Mutating a minibinder against an anti-sigma factor antagonist

The target is an anti-sigma factor antagonist from the Bacteroidota/Chlorobiota group.

Target sequence: MLTIDHISDGVIRLSGRFDAAQADMAMKELENVSDDTTLDFEELAYISSMGLGILIKTHKQLQEKGKVMRIINVNKHIKDVFRFTSLDKIFKIE

Starting binder: GSEFEESSELEAASKKLIALIEREEKFNPGGFTREEYRGLVRAARRKGKSIEEAVRLIARLFELDDEEREILRRRMEKVAAAL

Predicted complex (target, then binder):
Amino acid sequence: MLTIDHISDGVIRLSGRFDAAQADMAMKELENVSDDTTLDFEELAYISSMGLGILIKTHKQLQEKGKVMRIINVNKHIKDVFRFTSLDKIFKIE
Amino acid sequence: GSEFEESSELEAASKKLIALIEREEKFNPGGFTREEYRGLVRAARRKGKSIEEAVRLIARLFELDDEEREILRRRMEKVAAAL
């Protein structure tokens, strides 16, 4: 189960598992972001390729508007996924 | 291989992985070429991952079943042995 919470100005927390079953809900939640956005992964345990695809779409959407997508509090497993796919060269990860 | 060939193989593998992700396509073990598999093996080695660890990452990322995972493992190991 994936939960997406707007916890403060420009900060969105993803919690649980970002698997393929959650893609439609996640896309709807993220399609309207239009300003600098920080995604907080502190409670995010897992991400699938479809979840990564939504992150890529969100990144491109913000980039087209001259805005930044940042990702923070990424666990080791998801860091390994970012590094292996080379998405760590595209995403701003802190 | 040379620094240029290794870099090209790594870039091709990364581009194909990202393309699969962007298109919401399944990782099909038969859909990667021998050269792209060499790129996956070299990427794993540069990141300090064993073949088993790399297979585990790809299988979780693309939600591979047991049969798909075993095919991936065999092909990566075959390419790694030939390097």
């Amino acid at each position: 189960m994936l939960t997406i919470d707007h916890i403060s100005d420009g900060v969105i927390r993803l919690s649980g598992r970002f698997d393929a079953a959650q893609a439609d809900m996640a896309m709807k939640e993220l399609e309207n972001v239009s300003d600098d956005t920080t995604l907080d992964f502190e409670e995010l345990a897992y991400i699938s390729s479809m979840g990564l695809g939504i992150l890529i779409k969100t990144h491109k959407q913000l980039q087209e508007k001259g805005k930044v997508m940042r990702i923070i509090n990424v666990n080791k497993h998801i860091k390994d996924v970012f590094r292996f796919t080379s998405l760590d060269k595209i995403f701003k990860i802190e | 291989g040379s620094e240029f060939e290794e870099s090209s193989e790594l870039e091709a593998a990364s581009k194909k992985l990202i393309a699969l992700i962007e298109r919401e396509e399944k990782f099909n073990p038969g859909g990667f070429t021998r050269e792209e598999y060499r790129g996956l093996v070299r990427a794993a080695r540069r990141k300090g991952k064993s073949i088993e660890e790399a297979v585990r990452l790809i299988a979780r990322l693309f939600e591979l079943d047991d049969e798909e995972r075993e095919i991936l493992r065999r092909r990566m190991e075959k390419v790694a042995a030939a390097l």

All structures and binding effects here are predicted by computer, and none is measured in a laboratory.

The first step makes Lys49→Asp, Ile58→Val and Glu63→Tyr in the starting binder, our initial template. Lys49 forms a salt bridge with target Asp80 but lies near target Lys76, Ile58 rests against target Phe84, and Glu63 grazes target Asp19, Ala20, Tyr46 and Ser48. The modeled complex suggests that these mutations greatly loosen binding. The variant cannot be placed reliably, so its contacts are unknown. Plausibly, Asp49 repels Asp80 and the shorter valine covers less of Phe84.

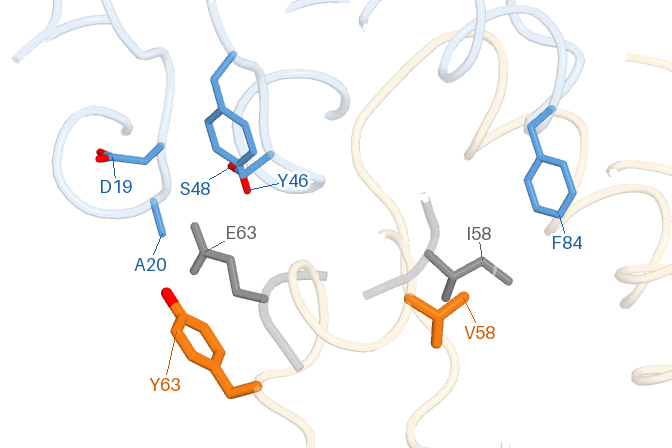
Glu63→Tyr and Ile58→Val are overlaid on the template's pose near target Tyr46 and Phe84, with old side chains gray, new ones orange and target residues blue. Here and below, any dashes link polar atoms that lie close in one sampled model; the text counts only contacts that most of the models share.

The next step tries Glu24→Tyr and Leu57→Ser. Glu24 lies against target Met50, and Leu57, in the binder's third helix, against target Asp80 and Phe84. The predicted binding call is a large loss, with no dependable binding position. A small, polar serine probably covers an aromatic ring poorly, though the tyrosine may also contribute.

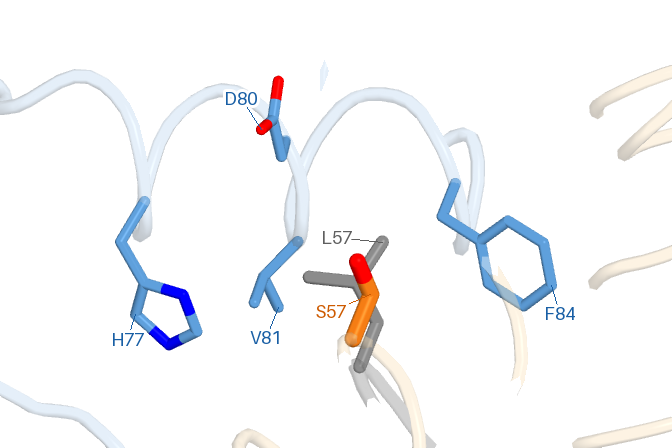
Leu57→Ser is overlaid on the template's pose near target Asp80 and Phe84.

Glu3→Pro and Lys49→Tyr follow, both in loops. Glu3 has no lasting target contact, while Lys49 sits by target Asp80 and Lys76. Here the pair raises predicted binding, and the variant becomes the template. Tyr49 hydrogen-bonds to Asp80 and leans on target Phe84, and binder Lys47 gains a backbone hydrogen bond with target Arg83. Tyrosine likely suits this spot by serving both polar and nonpolar neighbors without bringing a positive charge near Lys76. Pro3 makes no steady contact, but its share is not tested separately.

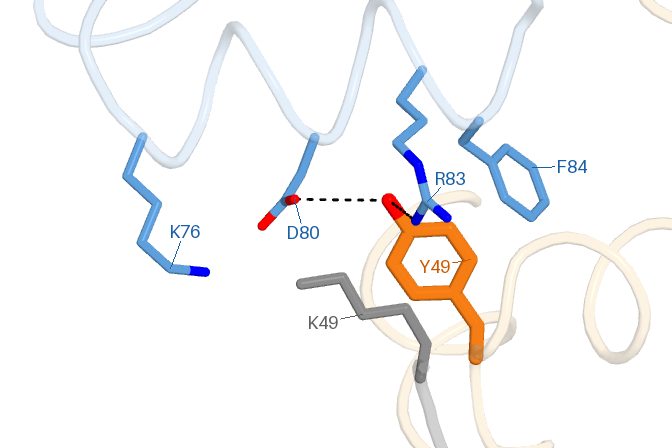
Lys49→Tyr is shown with target Lys76, Asp80, Arg83 and Phe84.

Ala54→Gly, Arg60→Lys and Leu61→Phe all alter the third helix. Ala54 touches target Phe84, and Arg60 hydrogen-bonds to target His77 and, through the backbone, Tyr46. Leu61 nestles against target Ser48, Ser49 and Leu52, with a main-chain hydrogen bond to Ser49. The prediction for this trio: binding deteriorates sharply versus the template. Gly54 hardly reaches Phe84, Lys60 loses the His77 hydrogen bond, and Phe61 extends to target Val81 and Thr85. Extra contacts need not mean a better fit: the ring may crowd the site, and glycine may destabilize the helix.

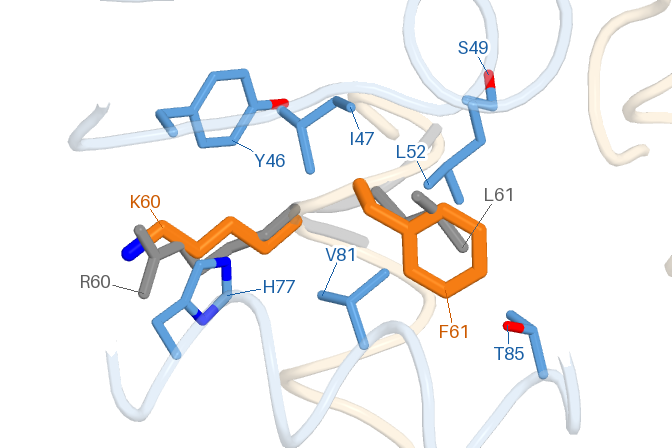
Leu61→Phe and Arg60→Lys are shown with target residues including Tyr46, Leu52, His77 and Val81.

Arg60→Ser is then made alone, replacing the long side chain that lies along target His77 and hydrogen-bonds to it. Predicted binding after this mutation is better than that of the template, and Ser60 is carried forward. Serine keeps the hydrogen bonds to His77 and target Tyr46 while giving up the packing. It may make the same polar links with less crowding and less flexibility to lose.

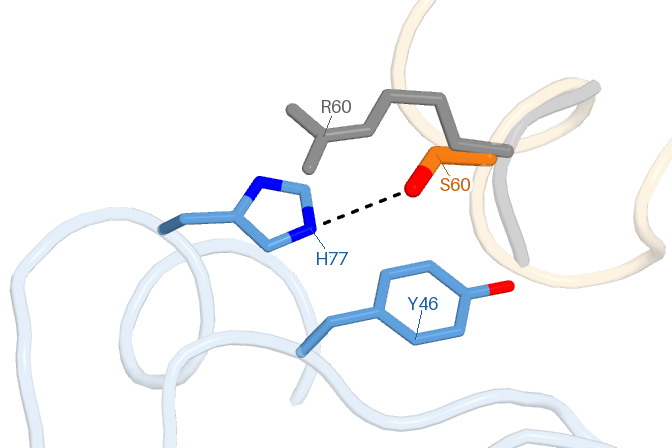
Arg60→Ser is shown with target Tyr46 and His77.

The next mutations are Glu6→Asp and Glu22→Ile. Glu6 has no stable partner on the target, whereas Glu22, in the first helix, forms a salt bridge with target Lys60. The model suggests that the pair loosens binding considerably. Neither new residue holds a contact, and the binder shifts position. Losing the charge pair is the likeliest cause, since isoleucine cannot complement a lysine's charge.

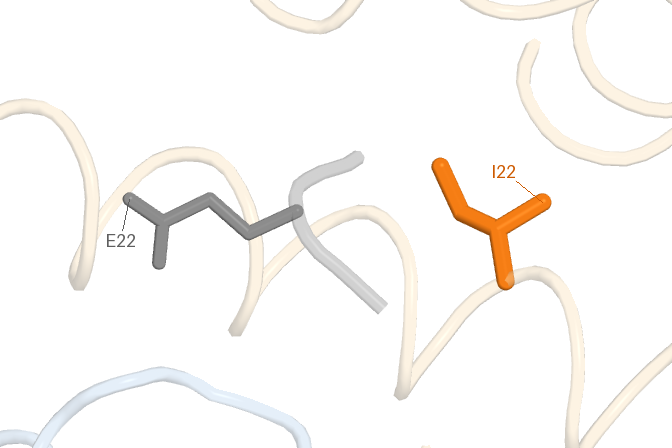
Glu22→Ile is shown with the old binder overlaid on the new pose and no target residue near enough to draw.

Tyr49→Asn and Leu57→Val change two binder residues that both lie against target Asp80 and Phe84, with Tyr49 also hydrogen-bonding to Asp80. The computed call is a heavy loss, and the binder's placement becomes uncertain. Both replacements are shorter, so together they probably leave Phe84 poorly covered.

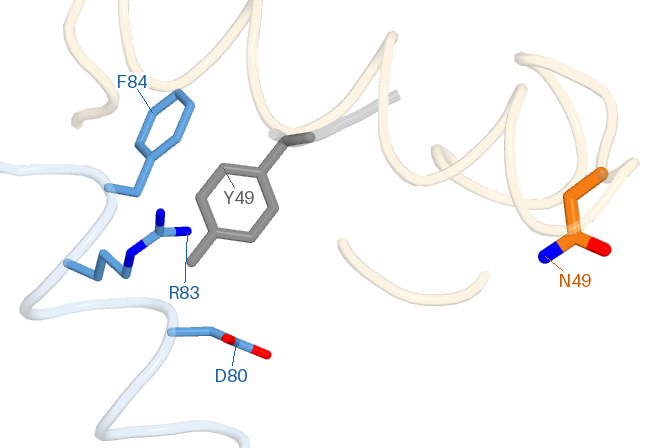
Tyr49→Asn is overlaid on the template's pose beside target Asp80, Arg83 and Phe84.

Now Glu24→Tyr is paired with Glu63→His. In this template, Glu24 touches target Met50 and forms a salt bridge with target Lys57, while Glu63 touches target Ser48 and lies near the like charge of target Asp19. Here predicted binding falls steeply. His63 contacts Asp19, Ser48 and target Tyr46, hydrogen-bonding to the last, but Tyr24 finds no steady partner and binder Ile18 leaves target Thr85. Relieving a repulsion is apparently not enough, perhaps because the rings disturb how the binder sits.

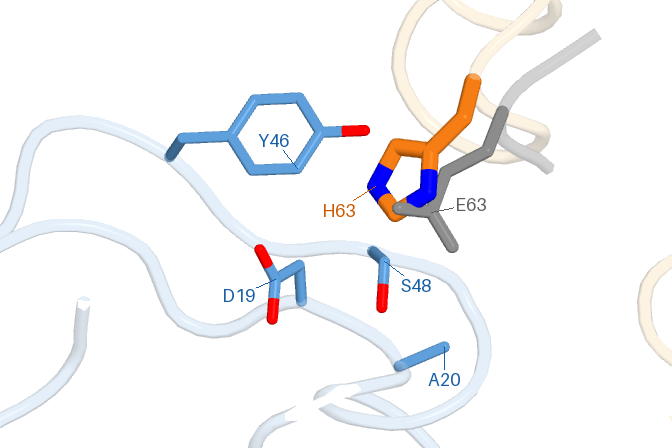
Glu63→His is shown with target Asp19, Ala20, Tyr46 and Ser48.

Glu5→Val changes a loop residue near the binder's N-terminus that has no regular contact with the target. The modeled result: binding holds about steady. Valine is equally uninvolved, which probably explains the indifference, and the template keeps Glu5.

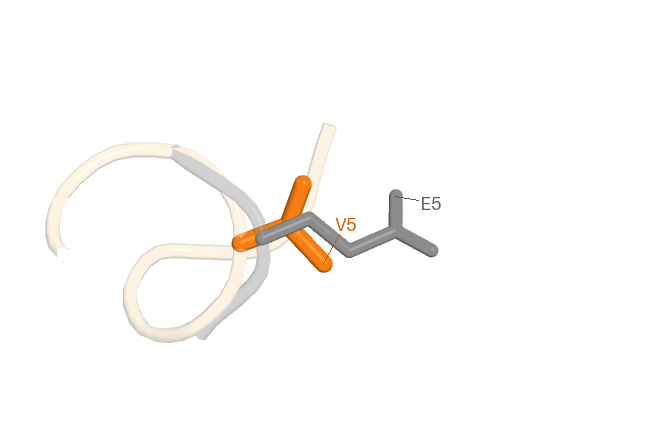
Glu5→Val is shown with no target residue near enough to draw.

Ile21→Gln and Glu24→Leu come next. Ile21, in the first helix, sits against target Leu52 and Thr85, and Glu24 meets target Met50 and Lys57. Binding after these mutations is predicted to be much worse than the template's. Gln21 touches target Ser49 and Leu52, while Leu24 touches Met50 and target Gly53 without the salt bridge. Binder Tyr49 gains a hydrogen bond to target Arg83, but binder Leu17, Ile18 and Leu61 lose contact with target Phe84, Thr85 and Ser48, respectively. A polar amide in a nonpolar patch may unsettle the surrounding packing.

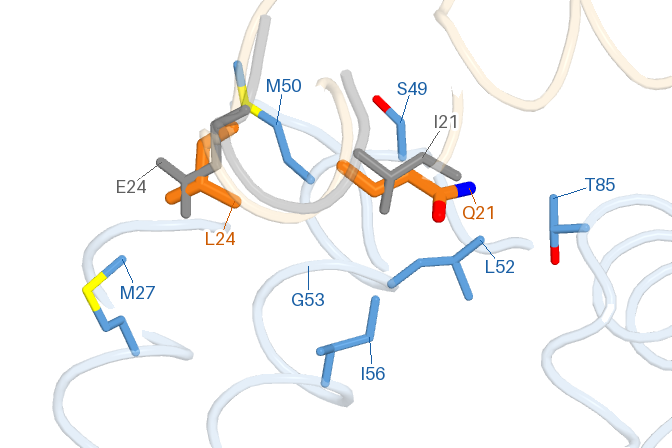
Ile21→Gln and Glu24→Leu are shown with target residues including Met50, Leu52, Gly53 and Thr85.

The following step combines Ala12→Pro, Glu24→Gly and Ala43→Glu. Only Glu24 has lasting target contacts, again with Met50 and Lys57. The modeled complex suggests tighter binding, and all three mutations enter the template. Gly24 only brushes Met50, and Pro12 and Glu43 engage nothing steadily. Yet the binder's N-terminus now docks: Gly1 makes a backbone hydrogen bond with target Lys60, Pro3 meets target Ile90, and Phe4 meets target Ser86. Binder Leu17 and Ile18 lose their contacts with target Phe84 and Thr85. Proline or glycine may redirect the chain, though no single mutation can be credited. Evidently the Lys57 salt bridge is dispensable in this setting.

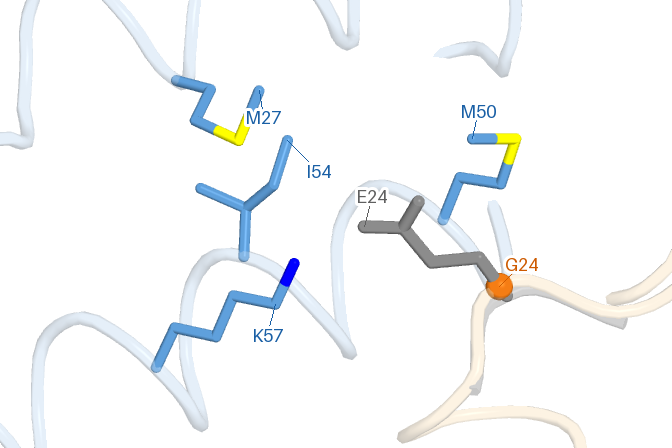
Glu24→Gly is shown with target Met27, Met50, Ile54 and Lys57.

Ser2→Asn, Phe4→Leu and Leu83→Met alter the binder's ends. Phe4 lies on target Ser86, Leu87 and Ile90, while the other two have no steady contacts. The predicted call is essentially no change, so the template stays. Leu4 reaches the same residues, Asn2 skims target Lys60, Met83 stays free, and binder Arg56 gains a hydrogen bond to target His77. Leucine seems to be an adequate nonpolar substitute for the ring.

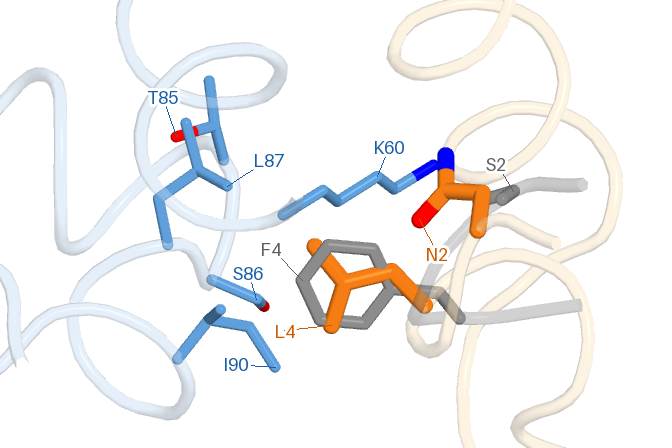
Phe4→Leu and Ser2→Asn are shown with target residues including Lys60, Ser86, Leu87 and Ile90.

Next are Pro3→Met and Tyr49→Arg. Pro3 touches target Ile90, and Tyr49 hydrogen-bonds to target Asp80 while lying against it, Arg83 and Phe84. Here the mutations lower computed binding by a wide margin. Met3 spreads across target Ile56, Lys60 and Ile90. Arg49 forms a salt bridge with Asp80, but loses the tyrosine's packing and brings positive charge close to Arg83. Binder Leu17 regains Phe84 as binder Ala54 loses it, and binder Gly1 loses its hydrogen bond. As with the original lysine, a salt bridge may be a poor trade for an aromatic ring, although losing the proline could also matter.

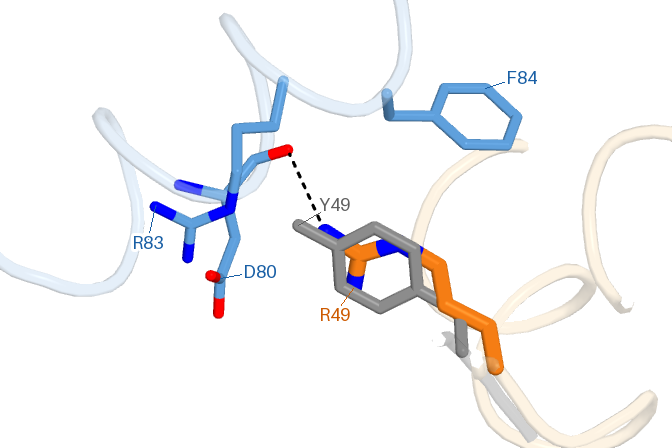
Tyr49→Arg is shown with target Asp80, Arg83 and Phe84.

Phe4→Leu is now tested by itself, at the position facing target Ser86, Leu87 and Ile90. The prediction: binding stays roughly level, and Phe4 is retained. Leu4 keeps Ser86 and Ile90 but not Leu87, while binder Gly1 and Pro3 lose their contacts. This suggests that the exact arrangement of the N-terminus matters little.

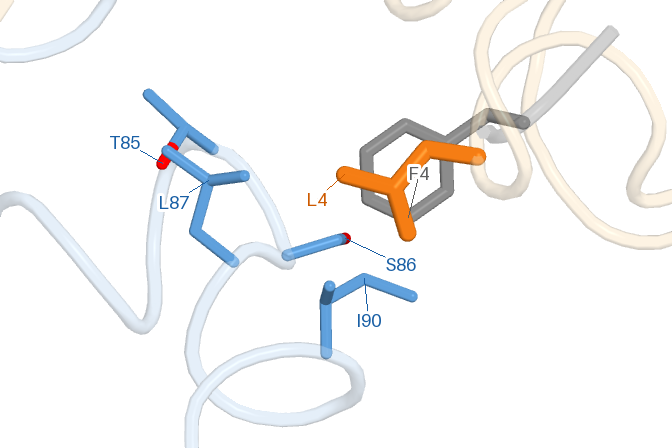
Phe4→Leu is shown with target Thr85, Ser86, Leu87 and Ile90.

Gly30→Ala adds a methyl group to a binder loop residue with no persistent target contact. Expected binding after this mutation is on par with that of the template, which is kept. Ala30 also stays clear of the target. Binder Pro3 loses contact with target Ile90, which the local contacts do not explain.

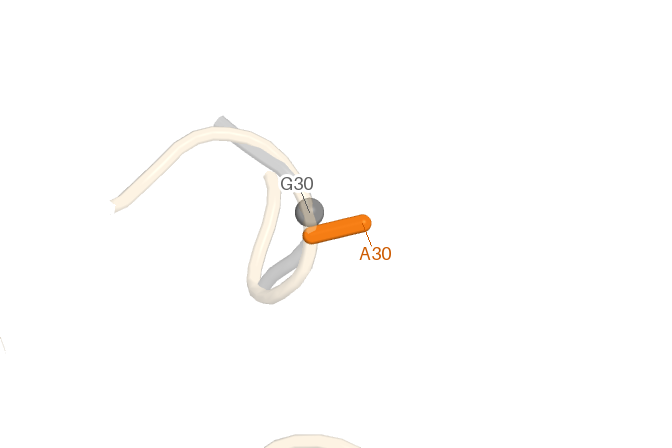
Gly30→Ala is shown with no target residue near enough to draw.

Another step makes Ile21→Asn, Tyr49→Trp and Leu57→Tyr. Ile21 rests on target Ser49, Leu52 and Thr85. Binder Tyr49 and Leu57 both meet target Asp80 and Phe84, with the tyrosine also touching Arg83. The model suggests far looser binding and offers no trustworthy arrangement of the complex. Asparagine may be too polar for its patch, and two larger side chains may overfill the space around Phe84.

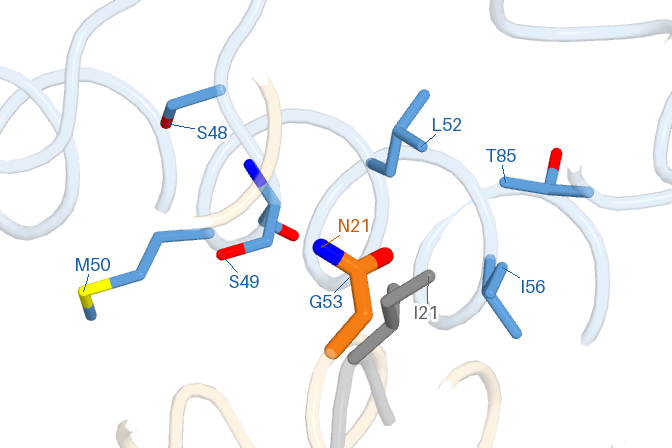
Ile21→Asn is overlaid on the template's pose near target Ser49, Leu52 and Thr85.

The best design overall is therefore the current template, carrying Glu3→Pro, Ala12→Pro, Glu24→Gly, Ala43→Glu, Lys49→Tyr and Arg60→Ser. It is predicted to bind far better than the starting binder, with a confidently modeled interface.

Final binder: GSPFEESSELEPASKKLIALIERGEKFNPGGFTREEYRGLVREARRKGYSIEEAVRLIASLFELDDEEREILRRRMEKVAAAL

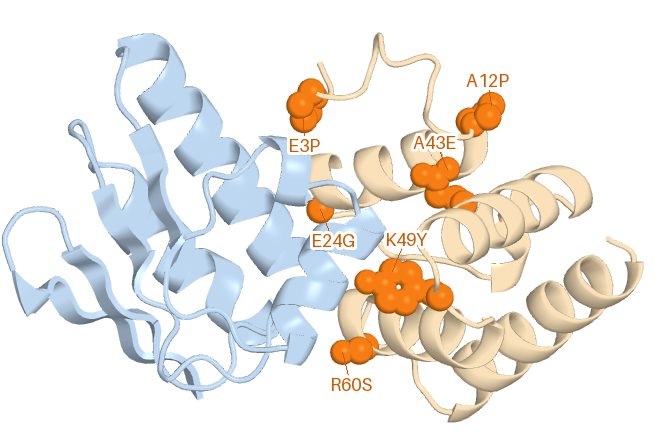
The final complex is shown with the target pale blue, the binder pale orange and side chains that differ from the start as orange spheres.

The predictions favor close nonpolar packing around target Phe84, supplied by binder Ala54, Leu57, Ile58 and Tyr49. The tyrosine also hydrogen-bonds to target Asp80, while binder Lys47 hydrogen-bonds along target Arg83, Phe84 and Ser86. Around target Ser49 and Leu52, they favor the nonpolar binder residues Ile21, Leu61 and Phe62, with Leu61 adding a main-chain hydrogen bond. The polar contacts to preserve are a small hydrogen-bonding residue at binder position 60, facing target Tyr46 and His77, and an acid at position 22, facing target Lys60. At binder position 4, either phenylalanine or leucine can cover target Ile90.

The models argue against charged or resized replacements for binder Tyr49, shrinking or enlarging the side chains around target Phe84, polar amides at binder position 21, and rings at positions 24, 61 and 63. These warnings come from combined mutations, so each is provisional. Of the predicted gains, only Arg60→Ser is demonstrated on its own.